Researcher: How does a binder grip a surface rich in proline and glycine, where shallow nonpolar patches alternate with backbone groups that need hydrogen-bond partners? That is the problem at this site on an Immunity protein 35 domain-containing protein from Hyphomicrobiales.

The target sequence, possibly just one domain, is: MDVHNAAEAETIFRTKFLSTLKHDFVVLETQEHDFGWVFLYTTRRYVETKDPSTLVPGSGPVVVLRNGDVVPLTTSAPPDMAIAAFEADWRKAQGR

The starting design, an 89-residue minibinder, is: SEEVDRLVERLFSKYGGNAWEIIEKVVNVMKKRGISPEIIEKYRQLFYQVSYMPSPEEIMKMFKKIFKMMAKDFGMSVEELLEKILKAR

Folding the sequences together gives this model.
Amino acid sequence: MDVHNAAEAETIFRTKFLSTLKHDFVVLETQEHDFGWVFLYTTRRYVETKDPSTLVPGSGPVVVLRNGDVVPLTTSAPPDMAIAAFEADWRKAQGR
Amino acid sequence: SEEVDRLVERLFSKYGGNAWEIIEKVVNVMKKRGISPEIIEKYRQLFYQVSYMPSPEEIMKMFKKIFKMMAKDFGMSVEELLEKILKAR
Repeated sequence: MDVHNAAEAETIFRTKFLSTLKHDFVVLETQEHDFGWVFLYTTRRYVETKDPSTLVPGSGPVVVLRNGDVVPLTTSAPPDMAIAAFEADWRKAQGR
Repeated sequence: SEEVDRLVERLFSKYGGNAWEIIEKVVNVMKKRGISPEIIEKYRQLFYQVSYMPSPEEIMKMFKKIFKMMAKDFGMSVEELLEKILKAR
């Protein structure tokens, strides 16, 4: 499946990834990259309360590739480092 | 409290606002206190999630809240915890 824009990518992110989780999550940020889109997300309750006790551990960045694949990134590194490492691996796999 | 605010400001000033360096110092303090790896990882991930915030002021505010949670969990004052983090290598 070809993903053409952020709105389509978000629909895929919500239906393939967020729908499998127990908590009520909302998107904080969407980043467009050559490989696709990165979603940063958190609980609705955190957005409303700013109470860190409402955060869910393991809520790391998630990539939606332009072919529709969904790739959760490592939570063992800062988000921007996880995204950069994924991009480097992606470029290597493209034979560039 | 005003002293907690001052200590958090000192912590962020010491590391040039670099949240990642602060998180590593916090992890080191937890390790030295014998905190289980599972609890260390929980707090590491909470700090990572709040460090997405777009402003340094919001990041400091959220770190302060997590420090309060940690202090309660570890049976110490927030001031004592922050002093240990400030002194960590």

Modeller: The structures are computed, and so are the effects on binding, none of which has been tested experimentally. Each trial makes replacements in the parent, the best binder so far. At the start, the binder's third helix lies against the target's loops around P57 and P78, and its fourth covers the target's P52.

Researcher: The first trial is Q45S, in the third helix. The glutamine hydrogen-bonds to the target's T75 and G58 backbone.

Modeller: Predicted affinity increases, and this becomes the parent. Serine gives up the T75 bond, keeps the G58 bond and rests against the target's P57. The binder's E41 and R44 also gain contact with the target's S76, and its K42 with P57. A shorter side chain probably lets the helix settle closer.

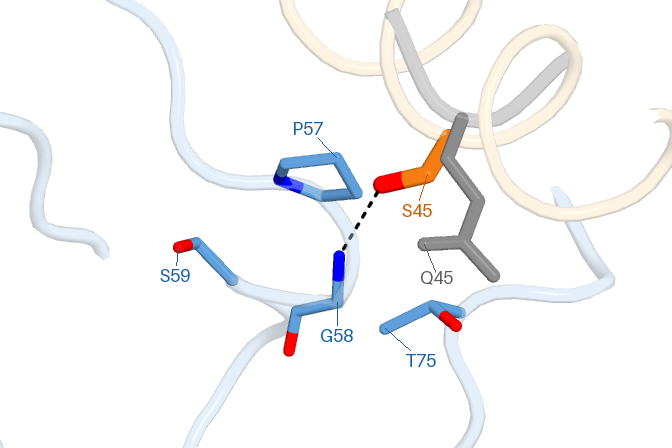
Q45S is shown near the target's P57, G58 and T75, with the old side chain gray, the new one orange and target residues blue. Dashes in these pictures mark polar contacts in a single prediction; only those that persist from model to model count as bonds in the text.

Researcher: Next is Y52R+M53L+M62F. Y52 touches the target's P79 and hydrogen-bonds to D80. The loop residue M53 grazes the target's Y46 and K50, and M62, in the fourth helix, meets its P52.

Modeller: This design is predicted to bind much more weakly, so the parent stays. No reliable bound arrangement emerges, leaving no new contacts to inspect and no way to apportion the loss.

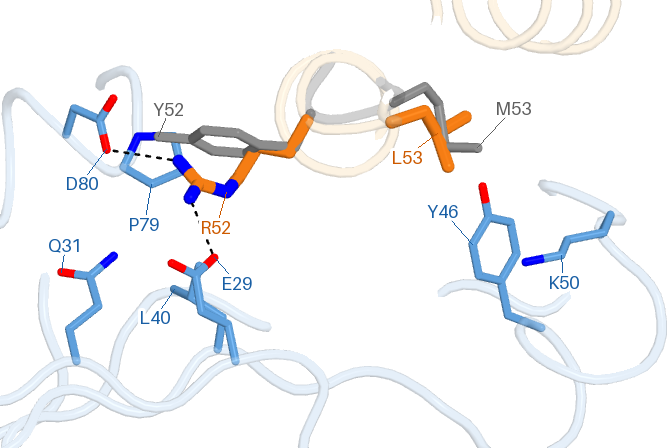
Y52R and M53L are shown with the target's L40, Y46, K50, P79 and D80.

Researcher: What about L46I? This third-helix leucine lies against the target's L55 and P57.

Modeller: Predicted affinity is essentially unchanged, and leucine stays. Isoleucine only brushes the target's P52, L55 and P57. Having the same size and nonpolar character may be enough to offset the lighter contact.

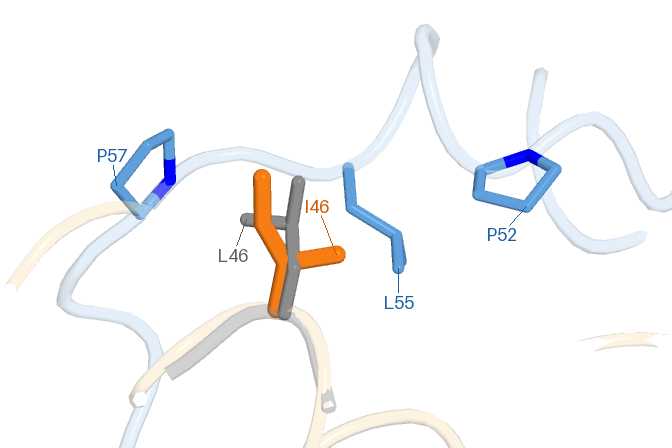
L46I is shown beside the target's P52, L55 and P57.

Researcher: Then comes W20L+Y48F+M69N. W20, in the second helix, rests on the target's P78. Y48 covers the target's A77, P78 and P79, and M69, in the fourth helix, meets its P52 and S53.

Modeller: Predicted affinity decreases sharply, and the set is dropped. The complex has no dependable geometry. Losing a large ring, a hydroxyl and a nonpolar chain could each matter, but the trial cannot separate them.

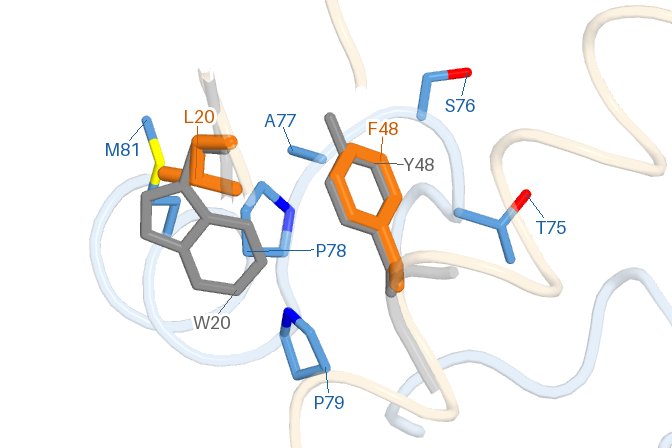
Y48F and W20L are shown near the target's A77, P78 and P79.

Researcher: And S45P+M53I+K65F? S45 contacts the target's P57 and G58, and M53 skims its Y46 and K50. K65, in the fourth helix, lies on the target's P52 and hydrogen-bonds to its K50 backbone.

Modeller: The combination is predicted to bind far more weakly, with no trustworthy placement on the target, and is not kept. Proline lacks serine's hydroxyl and can distort a helix, though either of the other replacements might be responsible.

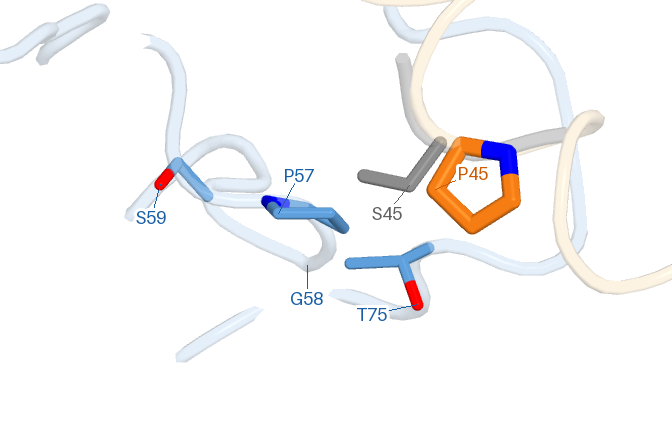
S45P is shown with the target's P57, G58, S59 and T75.

Researcher: What does K65F do alone, replacing that lysine beside the target's K50 and P52?

Modeller: Predicted affinity again decreases steeply, so lysine remains. The binder has no well-defined docked position, and this replacement alone could account for the previous loss. A bulky, rigid ring may fit poorly where a flexible chain with a polar tip lay.

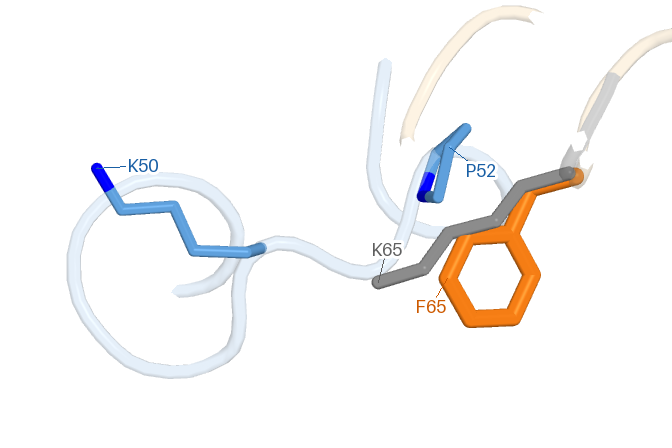
K65F is shown next to the target's K50 and P52.

Researcher: Consider W20M+L46W+V50M. W20 touches the target's P78, L46 its L55 and P57, and the third-helix V50 its Y46.

Modeller: The parent stands, because this variant is predicted to bind much more weakly. Its placement is too uncertain to read contacts from. Two larger side chains could crowd the third helix's binding face, but the ring at position 20 disappears at the same time.

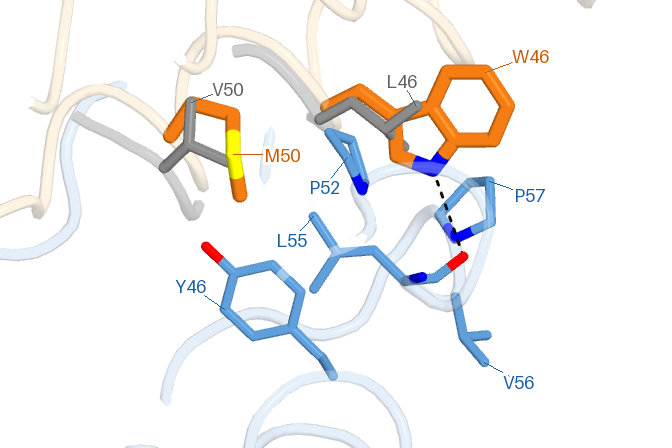
L46W and V50M are shown among the target's Y46, P52, L55 and P57.

Researcher: How about L46M, at the leucine against the target's L55 and P57?

Modeller: Predicted affinity decreases, and leucine is retained. Methionine makes only glancing contact with the target's P52 and L55 and loses P57, although the binder's W20 gains the target's A77. Since isoleucine is tolerated, a compact branched chain seems to suit this patch better than a long flexible one.

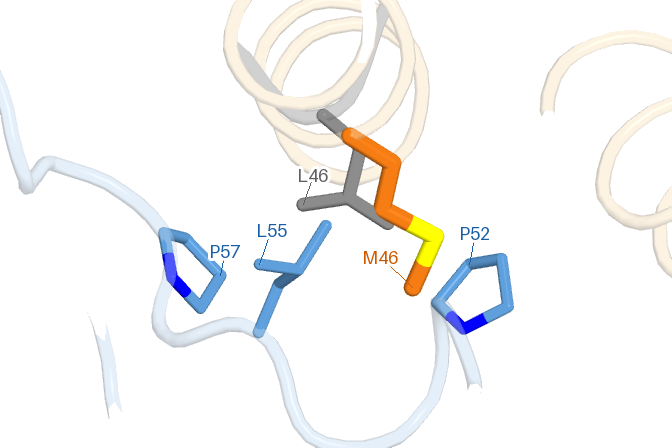
L46M is shown with the target's P52, L55 and P57.

Researcher: Next is W20Y, where tryptophan sits on the target's P78.

Modeller: This design is predicted to bind more tightly and becomes the parent. Tyrosine keeps the P78 contact and adds a hydrogen bond to the target's D80, while the binder's M53 firms up against the target's K50. The likely advantage is a ring that still covers proline while offering a hydroxyl to the nearby carboxylate.

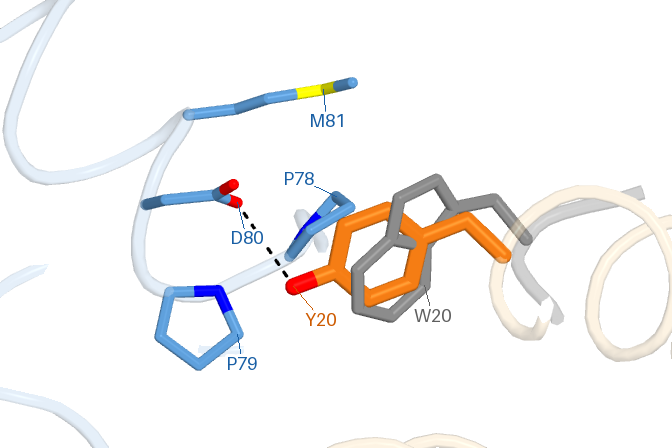
W20Y is shown near the target's P78, P79 and D80.

Researcher: What happens with M69R? The methionine lies across the target's P52 and S53.

Modeller: There is a large decrease in predicted affinity, so methionine stays. Arginine hardly reaches either residue, and the binder's M62 loses contact with the target's K50. A charged group that prefers water is probably a poor cover for the proline ring, and may loosen the fourth helix's hold.

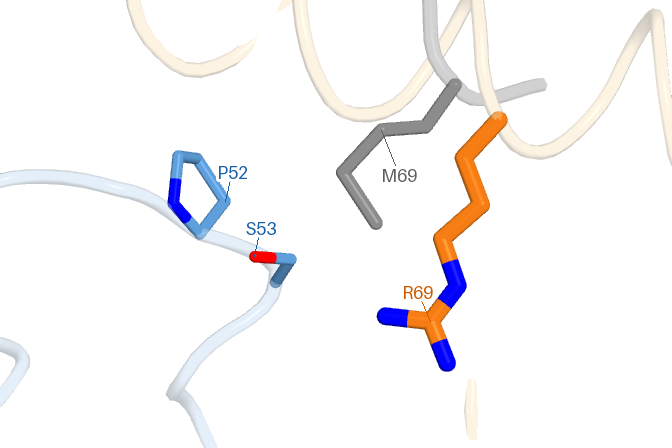
M69R is shown beside the target's P52 and S53.

Researcher: L46I returns, now alongside Y20. The leucine still contacts the target's L55 and P57.

Modeller: Predicted affinity holds roughly level, and the parent is unchanged. Isoleucine keeps P57 but not L55. The binder's S45 also loses the target's P57, and its M53 the target's K50. Those losses carry no evident cost, so contacts alone do not explain the result.

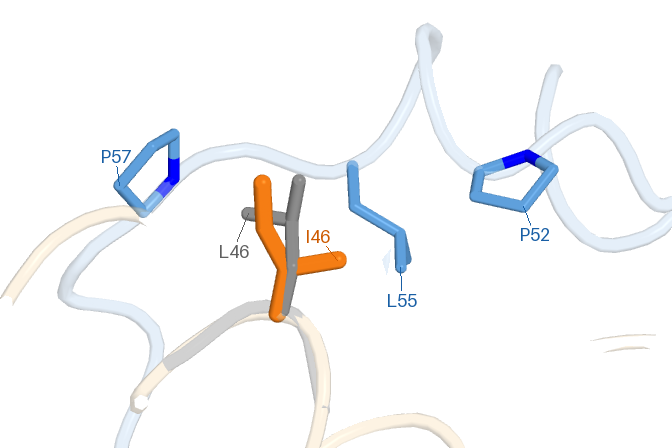
L46I is shown against the target's P52, L55 and P57.

Researcher: Take Y20F+Q49M+K65D. Y20 contacts the target's P78 and D80. Q49, in the third helix, touches the target's L55 and hydrogen-bonds to its V56 backbone. K65 meets the target's P52 and K50 backbone.

Modeller: These replacements are discarded, as the design is predicted to bind far more weakly. No credible complex forms in the prediction. All three remove a side-chain hydrogen-bond donor, a plausible cause, though their individual costs are unknown.

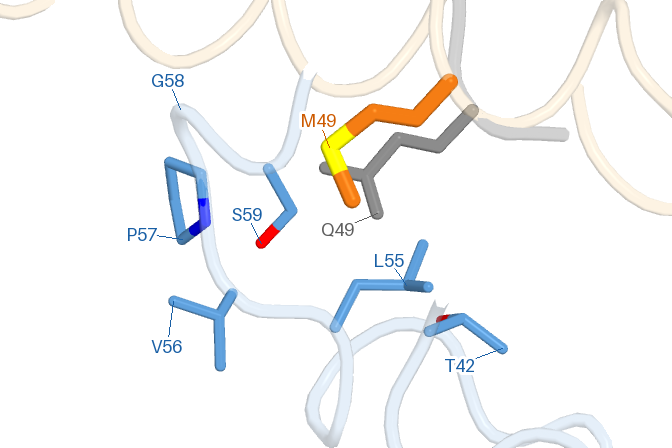
Q49M is shown with the target's L55, V56, P57 and G58.

Researcher: And M76I? This loop methionine has no persistent contact with the target.

Modeller: Predicted affinity stays about the same, and the replacement is not adopted. Isoleucine makes no lasting contact either, so the exchange presumably leaves the interface undisturbed.

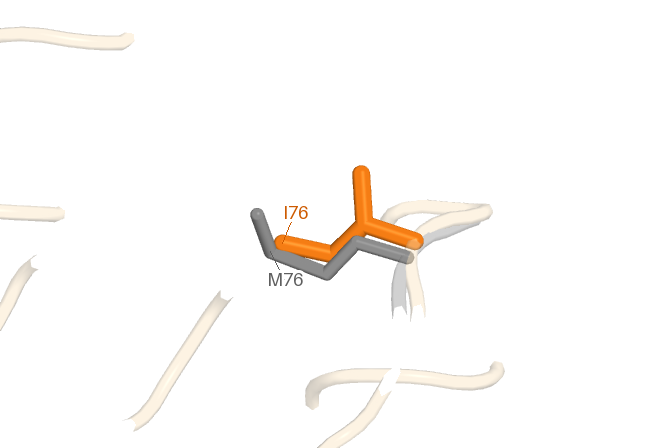
M76I is shown with no target residue close enough to be drawn.

Researcher: Now E41D+M53E+M62L. E41, in the third helix, lightly touches the target's T75 and S76. M53 rests on the target's K50, and M62 on its Y46, K50 and P52.

Modeller: Predicted affinity increases, and all three enter the parent. D41 has no stable target contact, while L62 keeps methionine's partners. E53 hydrogen-bonds to the target's Y46 and forms a salt bridge with its K50, and the binder's Y52 gains the target's L28. Pairing a carboxylate with a lysine and a hydroxyl is an attractive explanation, but no variant isolates it.

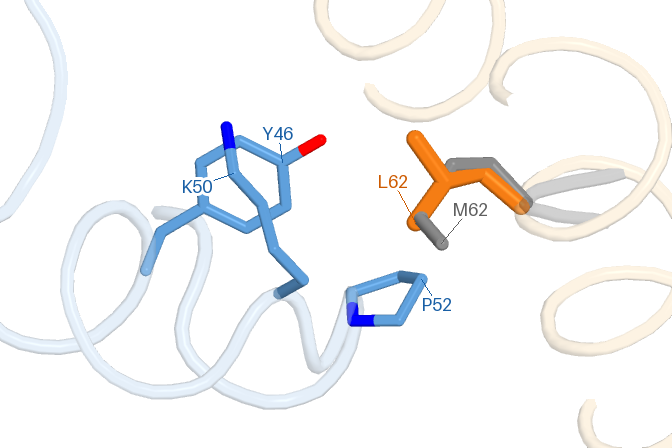
M62L is shown beside the target's Y46, K50 and P52.

Researcher: What about A19P+L46I+K65Q? A19, in the second helix, makes no regular target contact. L46 meets the target's L55 and P57, and K65 its P52 and K50 backbone.

Modeller: Predicted affinity shows no real change, so the parent remains. P19 stays clear of the target, and I46 skims the target's P52, L55 and P57. Q65 keeps P52 without the backbone bond, and the binder's V50 loses P52. That bond appears dispensable here, suggesting that phenylalanine's problem at position 65 goes beyond losing it.

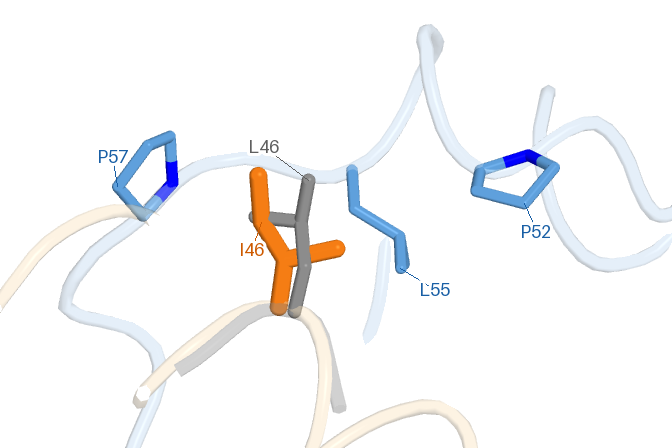
L46I is shown near the target's P52, L55 and P57.

Researcher: How does Y52R fare alone? The tyrosine, at the end of the third helix, now lies against the target's L28, L40 and P79.

Modeller: Predicted affinity is comparable to the parent's, and tyrosine is kept. Arginine retains L40 and hydrogen-bonds to the target's Y41 backbone, perhaps compensating for the lost ring contacts. This hints that the earlier Y52R+M53L+M62F loss involves the other replacements, although the parent differs.

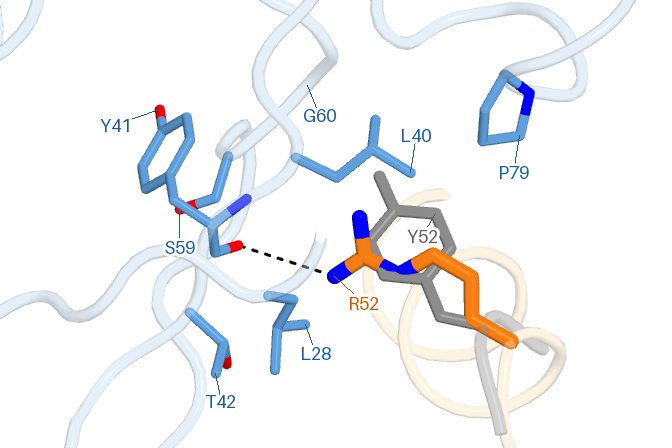
Y52R is shown with the target's L28, L40, Y41 and P79.

Researcher: Then S45K. The serine touches the target's P57 and hydrogen-bonds to its G58 backbone.

Modeller: The lysine variant is predicted to bind much more weakly, so serine stays. Lysine contacts the target's P57, G58 and T75 and hydrogen-bonds to T75, while the binder's Q49 gains a bond to the G58 backbone. However, the binder's K42, R44 and Q49 lose their contacts with the target's P57, S76 and L55, respectively. As with glutamine, a long chain reaching T75 seems to hold its neighbors away.

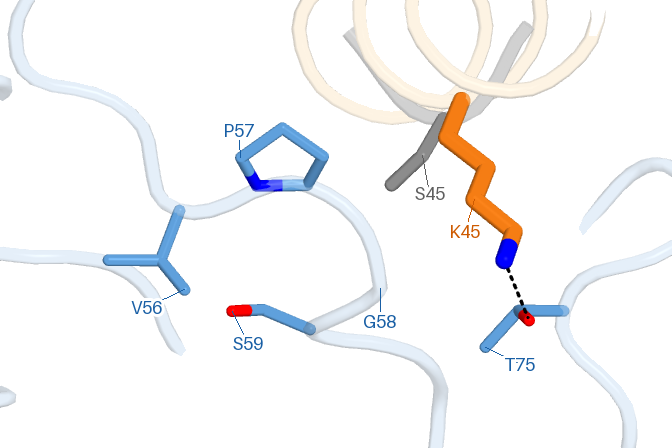
S45K is shown among the target's P57, G58, S59 and T75.

Researcher: And I66V, where the fourth-helix isoleucine rests on the target's P52?

Modeller: Predicted affinity barely moves, and isoleucine remains. Valine still reaches P52, so the extra carbon apparently contributes little.

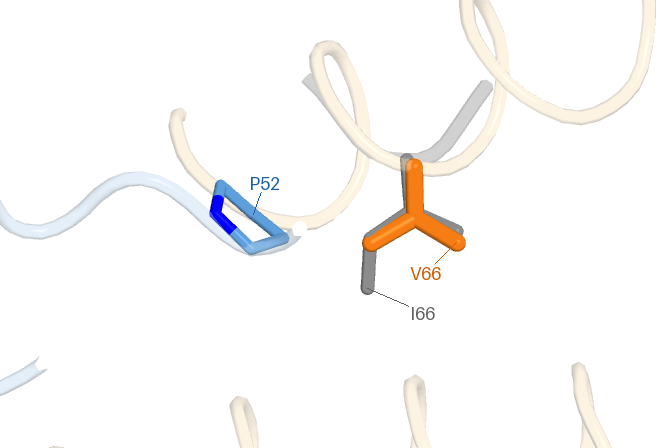
I66V is shown next to the target's P52.

Researcher: Which design comes out best overall?

Modeller: The one carrying W20Y+E41D+Q45S+M53E+M62L, which is predicted to bind far more tightly than the start and has a confidently modelled interface.

Its sequence is: SEEVDRLVERLFSKYGGNAYEIIEKVVNVMKKRGISPEIIDKYRSLFYQVSYEPSPEEIMKLFKKIFKMMAKDFGMSVEELLEKILKAR

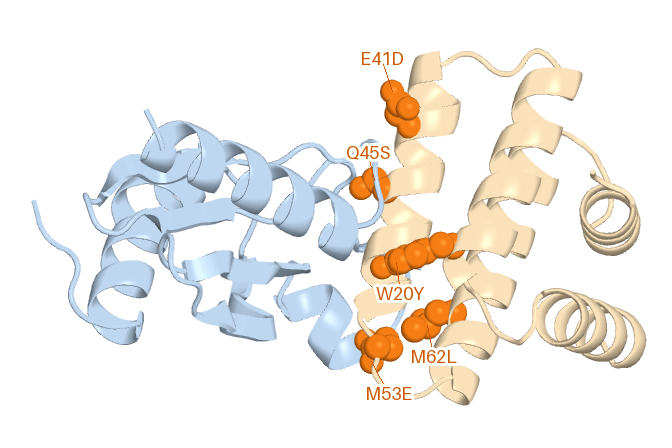
The final complex is shown with the target pale blue, the binder pale orange and the side chains that differ from the start as orange spheres.

Researcher: What does this target want from a binder?

Modeller: The predictions favor a close-fitting third helix, with small, polar S45 at the target's P57 and G58, and a branched nonpolar residue at position 46. The binder's K42, R44, Q49 and V50 support that fit, though none is varied alone. Its Y20 and Y48 cover the target's P78 and P79. The bond from Y20 to the target's D80 appears only as a contact in the final model, so it is less certain. Position 52 accepts tyrosine or arginine.

Around the target's P52, the predictions favor nonpolar cover from L62, M69 and isoleucine or valine at 66, with a flexible, polar-tipped residue at 65. An acidic residue at 53 complements the target's Y46 and K50, though its benefit is seen only in combination. They disfavor long side chains at binder position 45, methionine at 46, phenylalanine at 65 and arginine at 69.